# Weighing antibody mutations against a biotin attachment protein

Target, a biotin attachment protein from Alphaproteobacteria, or possibly one domain of it: MNMFDIKLTKLGQTMEEGTVTAWFRTVGERFEVGDPLYECETEKALTEVEATRAGILREILVSDGDVVEVGTVIARADEVD

Starting antibody Fv: VH: EVQLVQSGAEVKKPGSSVKVSCKASGGTFKDYHMSWVRQAPGQGLEWMGGISPTRGTTNYAQKFQGRVTITADESTSTAYMELSSLRSEDTAVYYCARKPPTSVNALYSWGQGTLVTVSS VL: NFMLTQPHSVSESPGKTVTISCTRSSGNEILLSVYWYQQRPGSAPTTVIYRNDKRASGVPDRFSGSIDSSSNSASLTISGLKTEDEADYYCQSRELMKGIFVFGGGTKLTVL

In silico complex, binder last:
Amino acid sequence: MNMFDIKLTKLGQTMEEGTVTAWFRTVGERFEVGDPLYECETEKALTEVEATRAGILREILVSDGDVVEVGTVIARADEVD
Amino acid sequence: EVQLVQSGAEVKKPGSSVKVSCKASGGTFKDYHMSWVRQAPGQGLEWMGGISPTRGTTNYAQKFQGRVTITADESTSTAYMELSSLRSEDTAVYYCARKPPTSVNALYSWGQGTLVTVSS
Amino acid sequence: NFMLTQPHSVSESPGKTVTISCTRSSGNEILLSVYWYQQRPGSAPTTVIYRNDKRASGVPDRFSGSIDSSSNSASLTISGLKTEDEADYYCQSRELMKGIFVFGGGTKLTVL
């Protein structure tokens, strides 16, 4: 089973940083394309970010209070067929 | 369910320091945000600061910057808050609180509180 | 300077509805990510509302939360008031992109 990185998504043209304020899946839980995956805080909004790949969540690498750059690995998941 | 157990009450003299511990059980320590909140007698809740154990990031309220240090020891699942240069107005109940990483049940778990009394 | 203002106290009769306000007093940022806590005397606070309008597990559906962006405020509404709802209520929010949280001053609810 191969793993893949979940990275902080650029949600707007000027976004450089964000905070993951909540996850909508727990470690070990399966998610599908289009499922809400996490909530991202930016300077302007709280936005739900949807999964672009199906997977099983394995590791959360950030928590509320962590301001990270766009493209930072925020979680890891297992691939699914 | 996560339980947070704090260290016992303390009586301190002005000018000294206090270090309060908060041990978490019943969940993963590194996934949660840990906050420290105090409440002076008859007063409201006041956020002091917090830590993300995953990355070790600390953030402090401006009022406490320079006097408060928050740390975490993942191996013992324990967070600490140290407040230095104590004054009588620092007399309060000090709470730790953990925010779970998921929104499905995003309840903060609160410790029982630790009374710190600062008197001459 | 980020501050959250609540009324010091509110009171209302059993069975009625009360609304507790929480207003951001300064800054250009929109009030977001609001939590509401209930605290009874001698006890640690408990979460009632998280993420603006979501009830914590076990909280009766007569508790509700809302945001009004035009007034940059949040509200906790309790309908069908019961004597057991008598407590102190605190709002909490955050300075966006700072990792800093702020509590409102608290509101004492009396059910007469």

Antibody residues are marked HC (heavy chain) or LC (light chain) and numbered sequentially along each chain; unmarked residues belong to the target. Every structure and outcome here is computed, and none is measured.

The site is rich in acidic residues. HC loops CDR-H1 and CDR-H2 face the stretch from I60 to D66, while CDR-H3 pairs with the strand backbone at W23. The LC covers E17, G18 and the region from E39 to E48.

## HC D to Y at position 31, LC M to L at position 97

Can these mutations be regarded as beneficial for engaging the target?

Result: Yes, they are predicted to help, and both carry forward. In CDR-H1, aspartate only grazes I60 and S63, whereas tyrosine rests against nonpolar V27 and I60. In CDR-L3, leucine gives up E17, keeps G18 and E41 through E43, and adds a hydrogen bond from its backbone to E41. Either mutation could supply the gain.

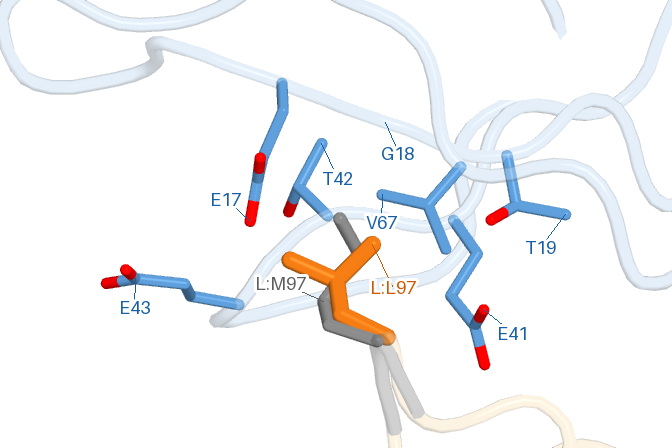
LC M to L at position 97 near G18 and E41, with the old side chain gray, the new orange and target residues blue. These views use one predicted model apiece and draw its polar contacts as dashes; the text follows the consensus of the predictions, so the two can differ.

## HC T to N at position 54, HC K to Q at position 99

Which binds more tightly, this candidate or the running best?

Result: Neither; they look equivalent in prediction, so the running best stays. In CDR-H2, asparagine trades threonine's V62 contact and S63 hydrogen bond for a bond to the L61 backbone. In CDR-H3, glutamine replaces the D64 salt bridge with a hydrogen bond and releases T21. A new salt bridge between HC R55 and D66 may compensate.

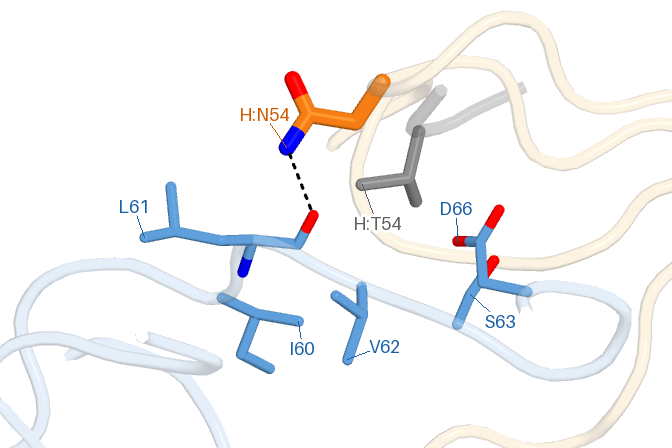
HC T to N at position 54, beside L61 and S63.

## LC L to N at position 97

Should this candidate bind worse than the running best?

Result: Yes, it is expected to bind worse. Asparagine retains most of leucine's contacts and adds hydrogen bonds to T19, but packing against E41 disappears, as does the salt bridge from LC R51 to E48. The new bonds may not repay the cost of stripping water from an amide.

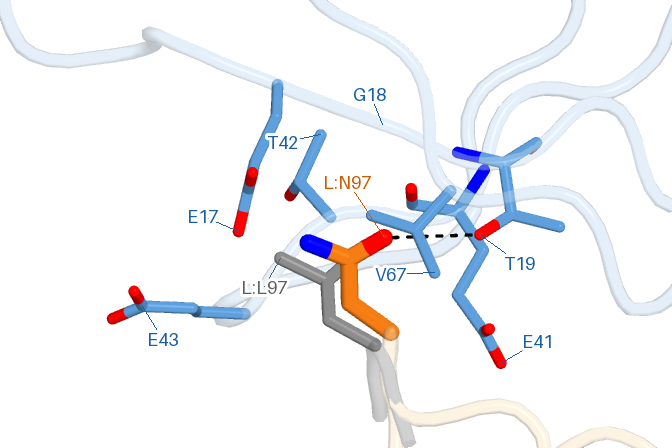
LC L to N at position 97, beside T19 and E41.

## HC P to I at position 101

Does this mutation benefit target engagement?

Result: Yes, modelled binding improves, and isoleucine joins the running best. This CDR-H3 position keeps its backbone bond with W23 and now touches S63. HC V104 gains an A22 contact and its own backbone bond with W23, although HC K99 loses its bonds to T21 and D64. Replacing rigid proline may help the loop settle along the strand.

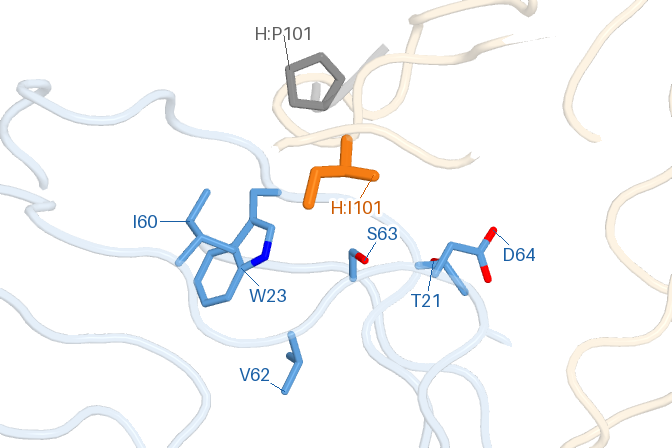
HC P to I at position 101, near W23 and S63.

## HC H to T at position 33, LC L to S at position 97

Compare this candidate with the running best: which binds more tightly?

Result: The running best, by a large predicted margin. In CDR-H1, threonine hydrogen-bonds to D64, where histidine leans against it. Serine abandons leucine's contacts and merely brushes E17, while LC R94 loses its D64 salt bridge. Lost leucine packing is a plausible cause, though neither mutation is tested alone.

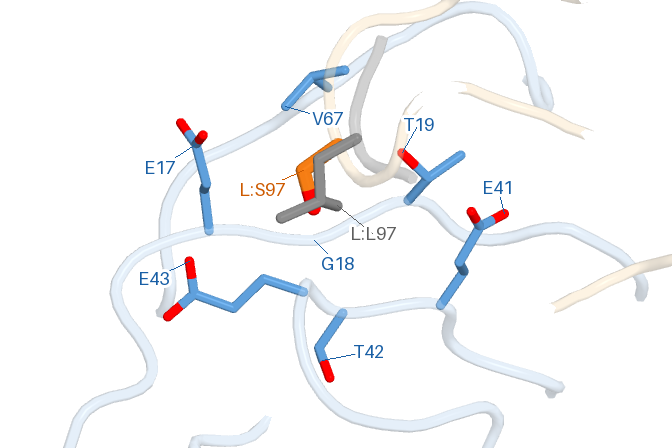
LC L to S at position 97, near E17 and E41.

## HC T to V at position 102, HC V to E at position 104

Should these mutations weaken binding relative to the running best?

Result: Yes, predicted binding is weaker. Within CDR-H3, valine preserves threonine's T26 contact, but glutamate loses the hold on A22, F24 and the W23 backbone. A carboxylate probably suits this nonpolar patch poorly, especially with E39 nearby, although its effect is not isolated.

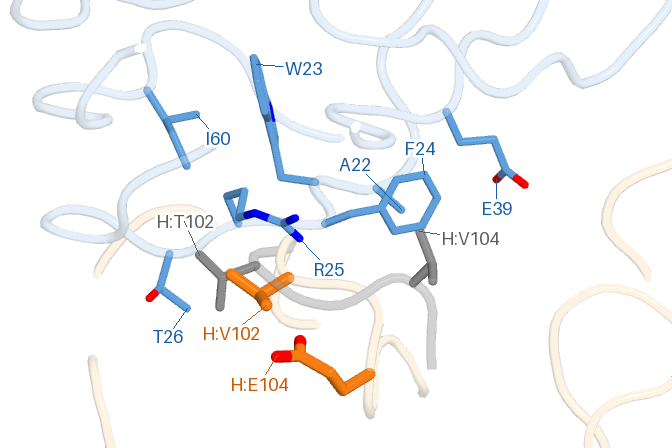
HC T to V at position 102 and V to E at position 104, near F24 and T26.

## LC E to N at position 95, LC L to R at position 96

Can this pair be considered beneficial for binding?

Result: No, it is predicted to be severely detrimental. In the running best's CDR-L3, glutamate skims E41 and leucine lies against E41 and E43. Arginine might seem suited to these acids, but the candidate cannot be placed reliably on the target, so contacts cannot explain the drop.

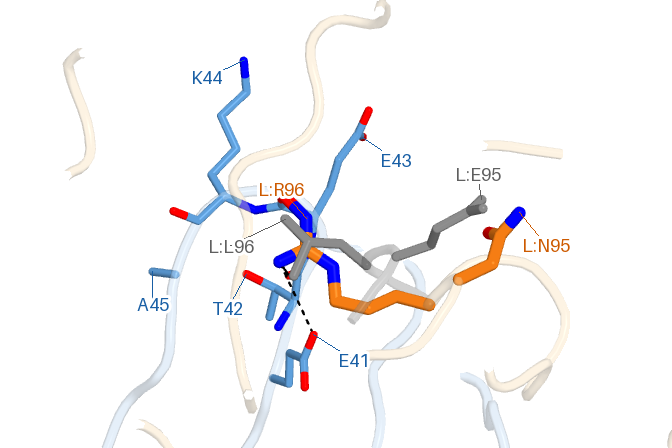
LC E to N at position 95 and L to R at position 96, with E41 and E43.

## HC I to L at position 101

Which holds the target more tightly, this candidate or the running best?

Result: The running best does, according to the prediction. Leucine keeps the W23 bond and S63 contact and also reaches T21, A22 and D64, while HC T54 loses V62. Broader contact thus brings no advantage. Isoleucine's branching next to the backbone may better support an extended conformation.

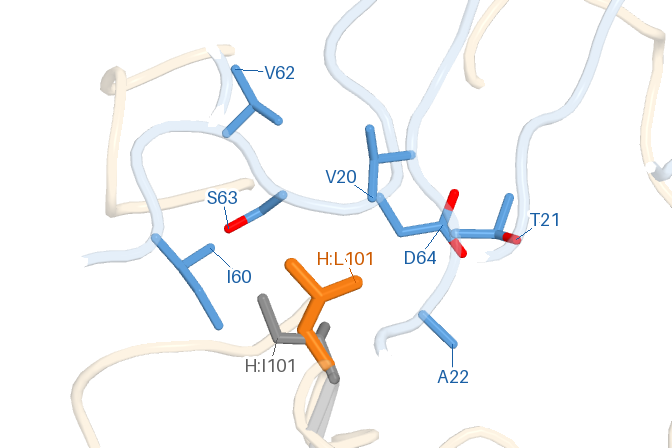
HC I to L at position 101, near T21, S63 and D64.

## HC T to R at position 57, HC V to L at position 104

In deciding what to keep, should we expect this candidate to bind worse?

Result: Yes, its computed binding falls below the running best's. In CDR-H2, arginine touches D66 without threonine's hydrogen bond. In CDR-H3, leucine retains A22 and F24 and reaches E39, but loses the backbone bond with W23. Either missing bond could matter.

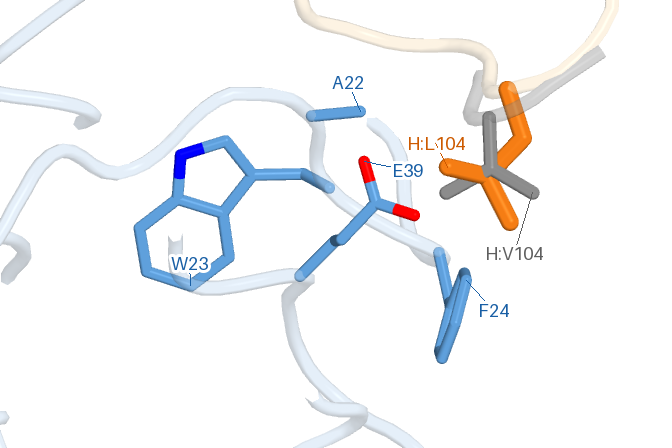
HC V to L at position 104, beside A22, W23 and F24.

## HC S to G at position 52, LC L to V at position 32

Are these mutations beneficial for engaging the target?

Result: Yes, predicted binding improves, and both enter the running best. In CDR-H2, glycine gives up serine's hydrogen bond to the D64 backbone. In CDR-L1, valine keeps L46 but releases A45, while LC L96 gains K44. Smaller side chains may ease the fit, though the contacts do not clearly explain the gain.

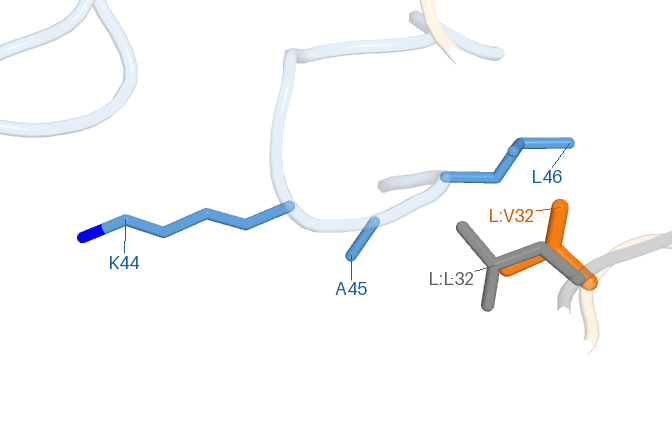
LC L to V at position 32, beside A45 and L46.

## LC L to F at position 97

Between this candidate and the running best, which binds more tightly?

Result: The running best is predicted to bind far more tightly. Phenylalanine adds E17 and V67 and keeps the backbone bond to E41, but no longer nestles against that residue. HC H33 loses D64, and HC R55 loses V62. The bulky ring may shift the antibody enough to disturb distant contacts.

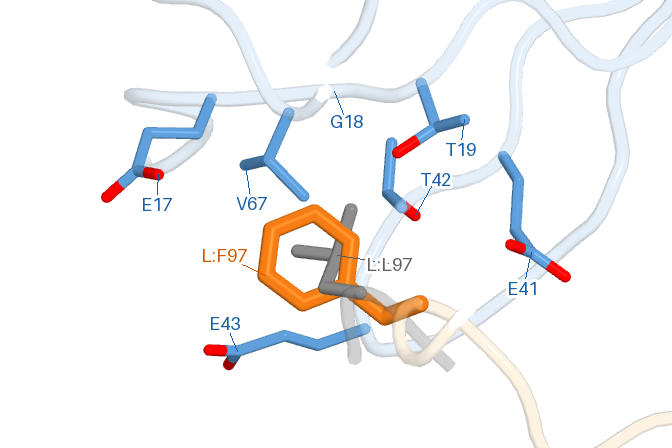
LC L to F at position 97, near E17, E41 and V67.

## LC L to F at position 96, LC L to S at position 97

Should this pair bind the target worse than the running best?

Result: Yes, modelled binding is worse. Serine makes no lasting contact, while phenylalanine leaves K44 and covers G18 and E41 through E43, the surface LC L97 otherwise occupies. The ring appears to be an incomplete substitute for the neighbouring leucines.

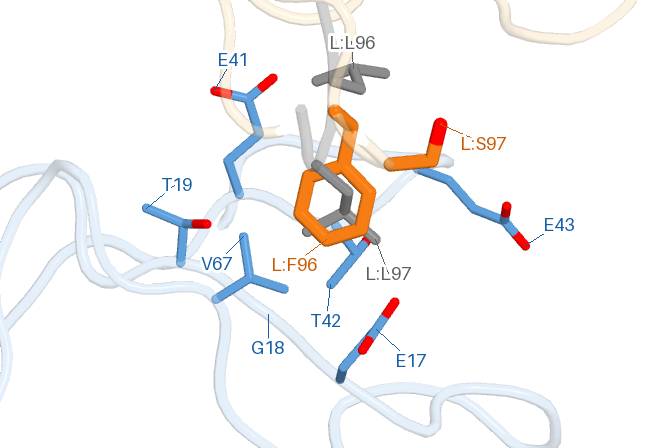
LC L to F at position 96 and L to S at position 97, near G18 and T42.

## LC I to D at position 30

Can this mutation be regarded as beneficial?

Result: No, it is predicted to be inconsequential and is not kept. This CDR-L1 isoleucine only grazes K44, and aspartate finds no stable partner. The position probably lies too far toward the rim for this change to matter.

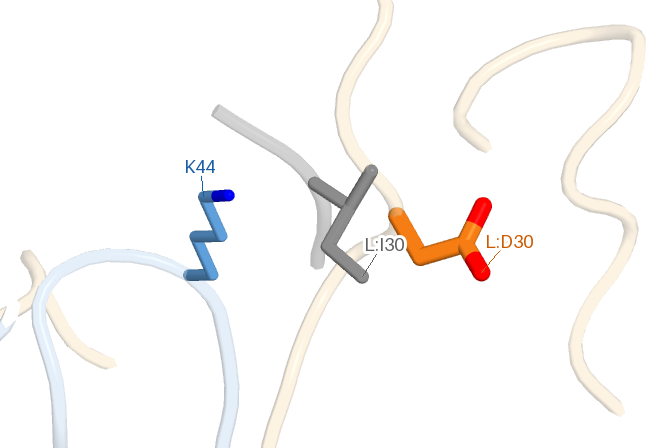
LC I to D at position 30, near K44.

## HC R to F at position 55

Compare this candidate with the running best: which is the tighter binder?

Result: The running best, by a wide computed margin. Its CDR-H2 arginine lies along V62 and D66, offering a flexible chain and positive charge beside an acid. Phenylalanine offers neither, but the candidate yields no trustworthy bound arrangement, so that explanation is tentative.

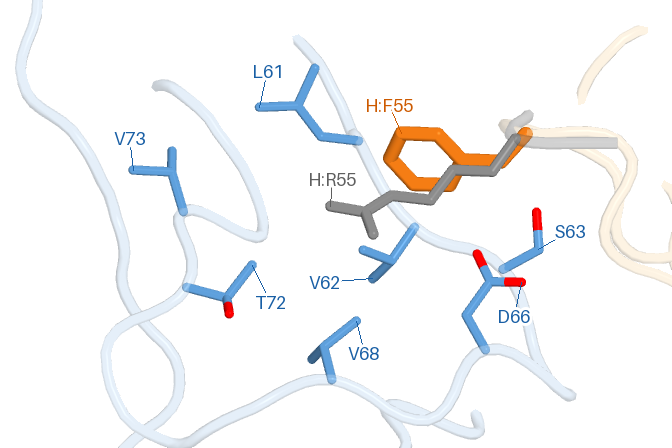
HC R to F at position 55, laid onto the earlier design's pose near V62 and D66.

## HC T to Y at position 54, HC V to N at position 104

Should we expect weaker binding from this candidate than from the running best?

Result: Yes, weaker binding is predicted. Tyrosine spreads across I60 through S63 but forfeits threonine's hydrogen bonds to S63. Asparagine loses valine's A22 contact and W23 backbone bond, only skimming F24 and T26. Both losses may contribute.

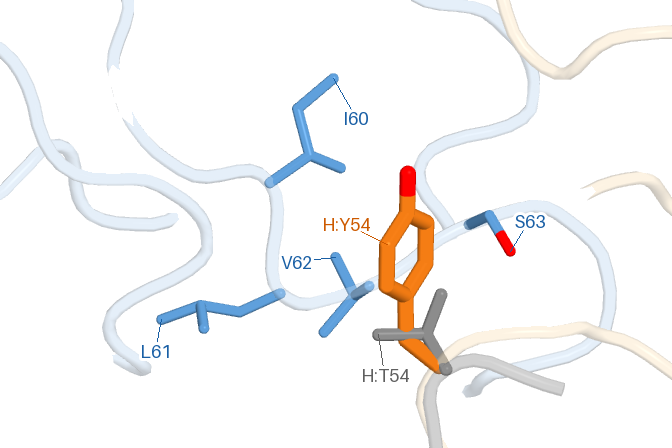
HC T to Y at position 54, beside I60 through S63.

## LC R to Y at position 94

Is this mutation beneficial for target engagement?

Result: No, it is predicted to be highly detrimental. This CDR-L3 arginine forms salt bridges with E41 and D64, linking separate stretches of the site. Tyrosine simply rests against E41, and the missing positive charge probably accounts for much of the decline.

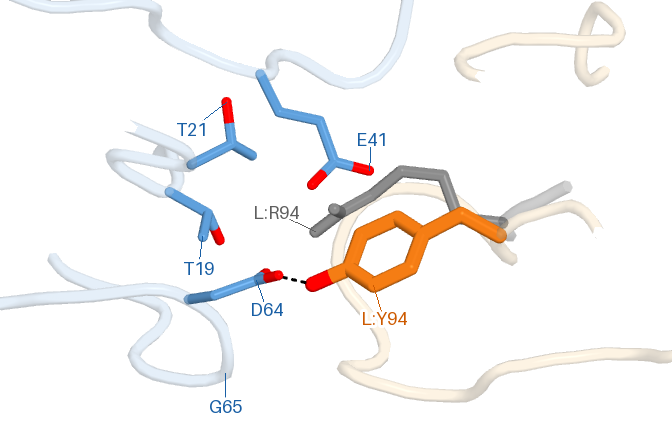
LC R to Y at position 94, near E41 and D64.

## What this target wants from a binder

The overall best design carries HC Y31, HC G52, HC I101, LC V32 and LC L97. It is predicted to bind far better than the start, with a confidently modelled interface.

Its sequence: VH: EVQLVQSGAEVKKPGSSVKVSCKASGGTFKYYHMSWVRQAPGQGLEWMGGIGPTRGTTNYAQKFQGRVTITADESTSTAYMELSSLRSEDTAVYYCARKPITSVNALYSWGQGTLVTVSS VL: NFMLTQPHSVSESPGKTVTISCTRSSGNEILVSVYWYQQRPGSAPTTVIYRNDKRASGVPDRFSGSIDSSSNSASLTISGLKTEDEADYYCQSRELLKGIFVFGGGTKLTVL

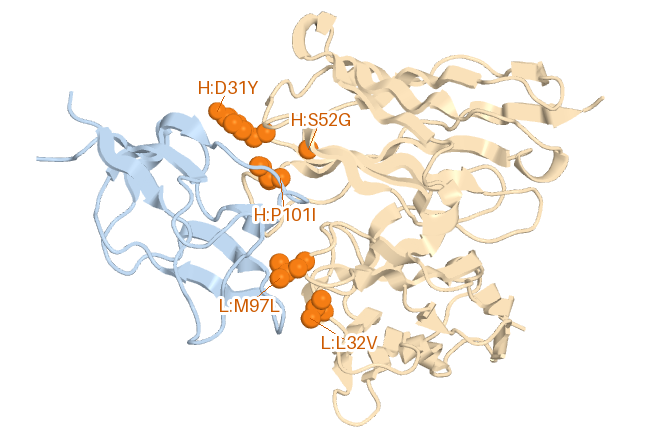
The final complex, with the target pale blue, the binder pale orange and side chains that differ from the start as orange spheres.

The predictions favor precisely placed positive charge: LC R94 bridging E41 and D64, and HC R55 beside D66. LC R51, never varied here, pairs with E39 and E48. Small hydroxyl side chains at HC T54 and HC T57 supply hydrogen bonds to S63 and D66.

They also favor nonpolar side chains of particular shapes. Beta-branched HC I101 and HC V104 accompany backbone pairing with W23, LC L96 and LC L97 cover the surface around E41, and aromatic HC Y31 meets V27 and I60.

The predictions argue against aromatic replacements for HC R55 or LC R94, polar or bulky replacements for LC L97, and mutations that interrupt pairing with W23. Extra contacts or added positive charge alone do not ensure better predicted binding.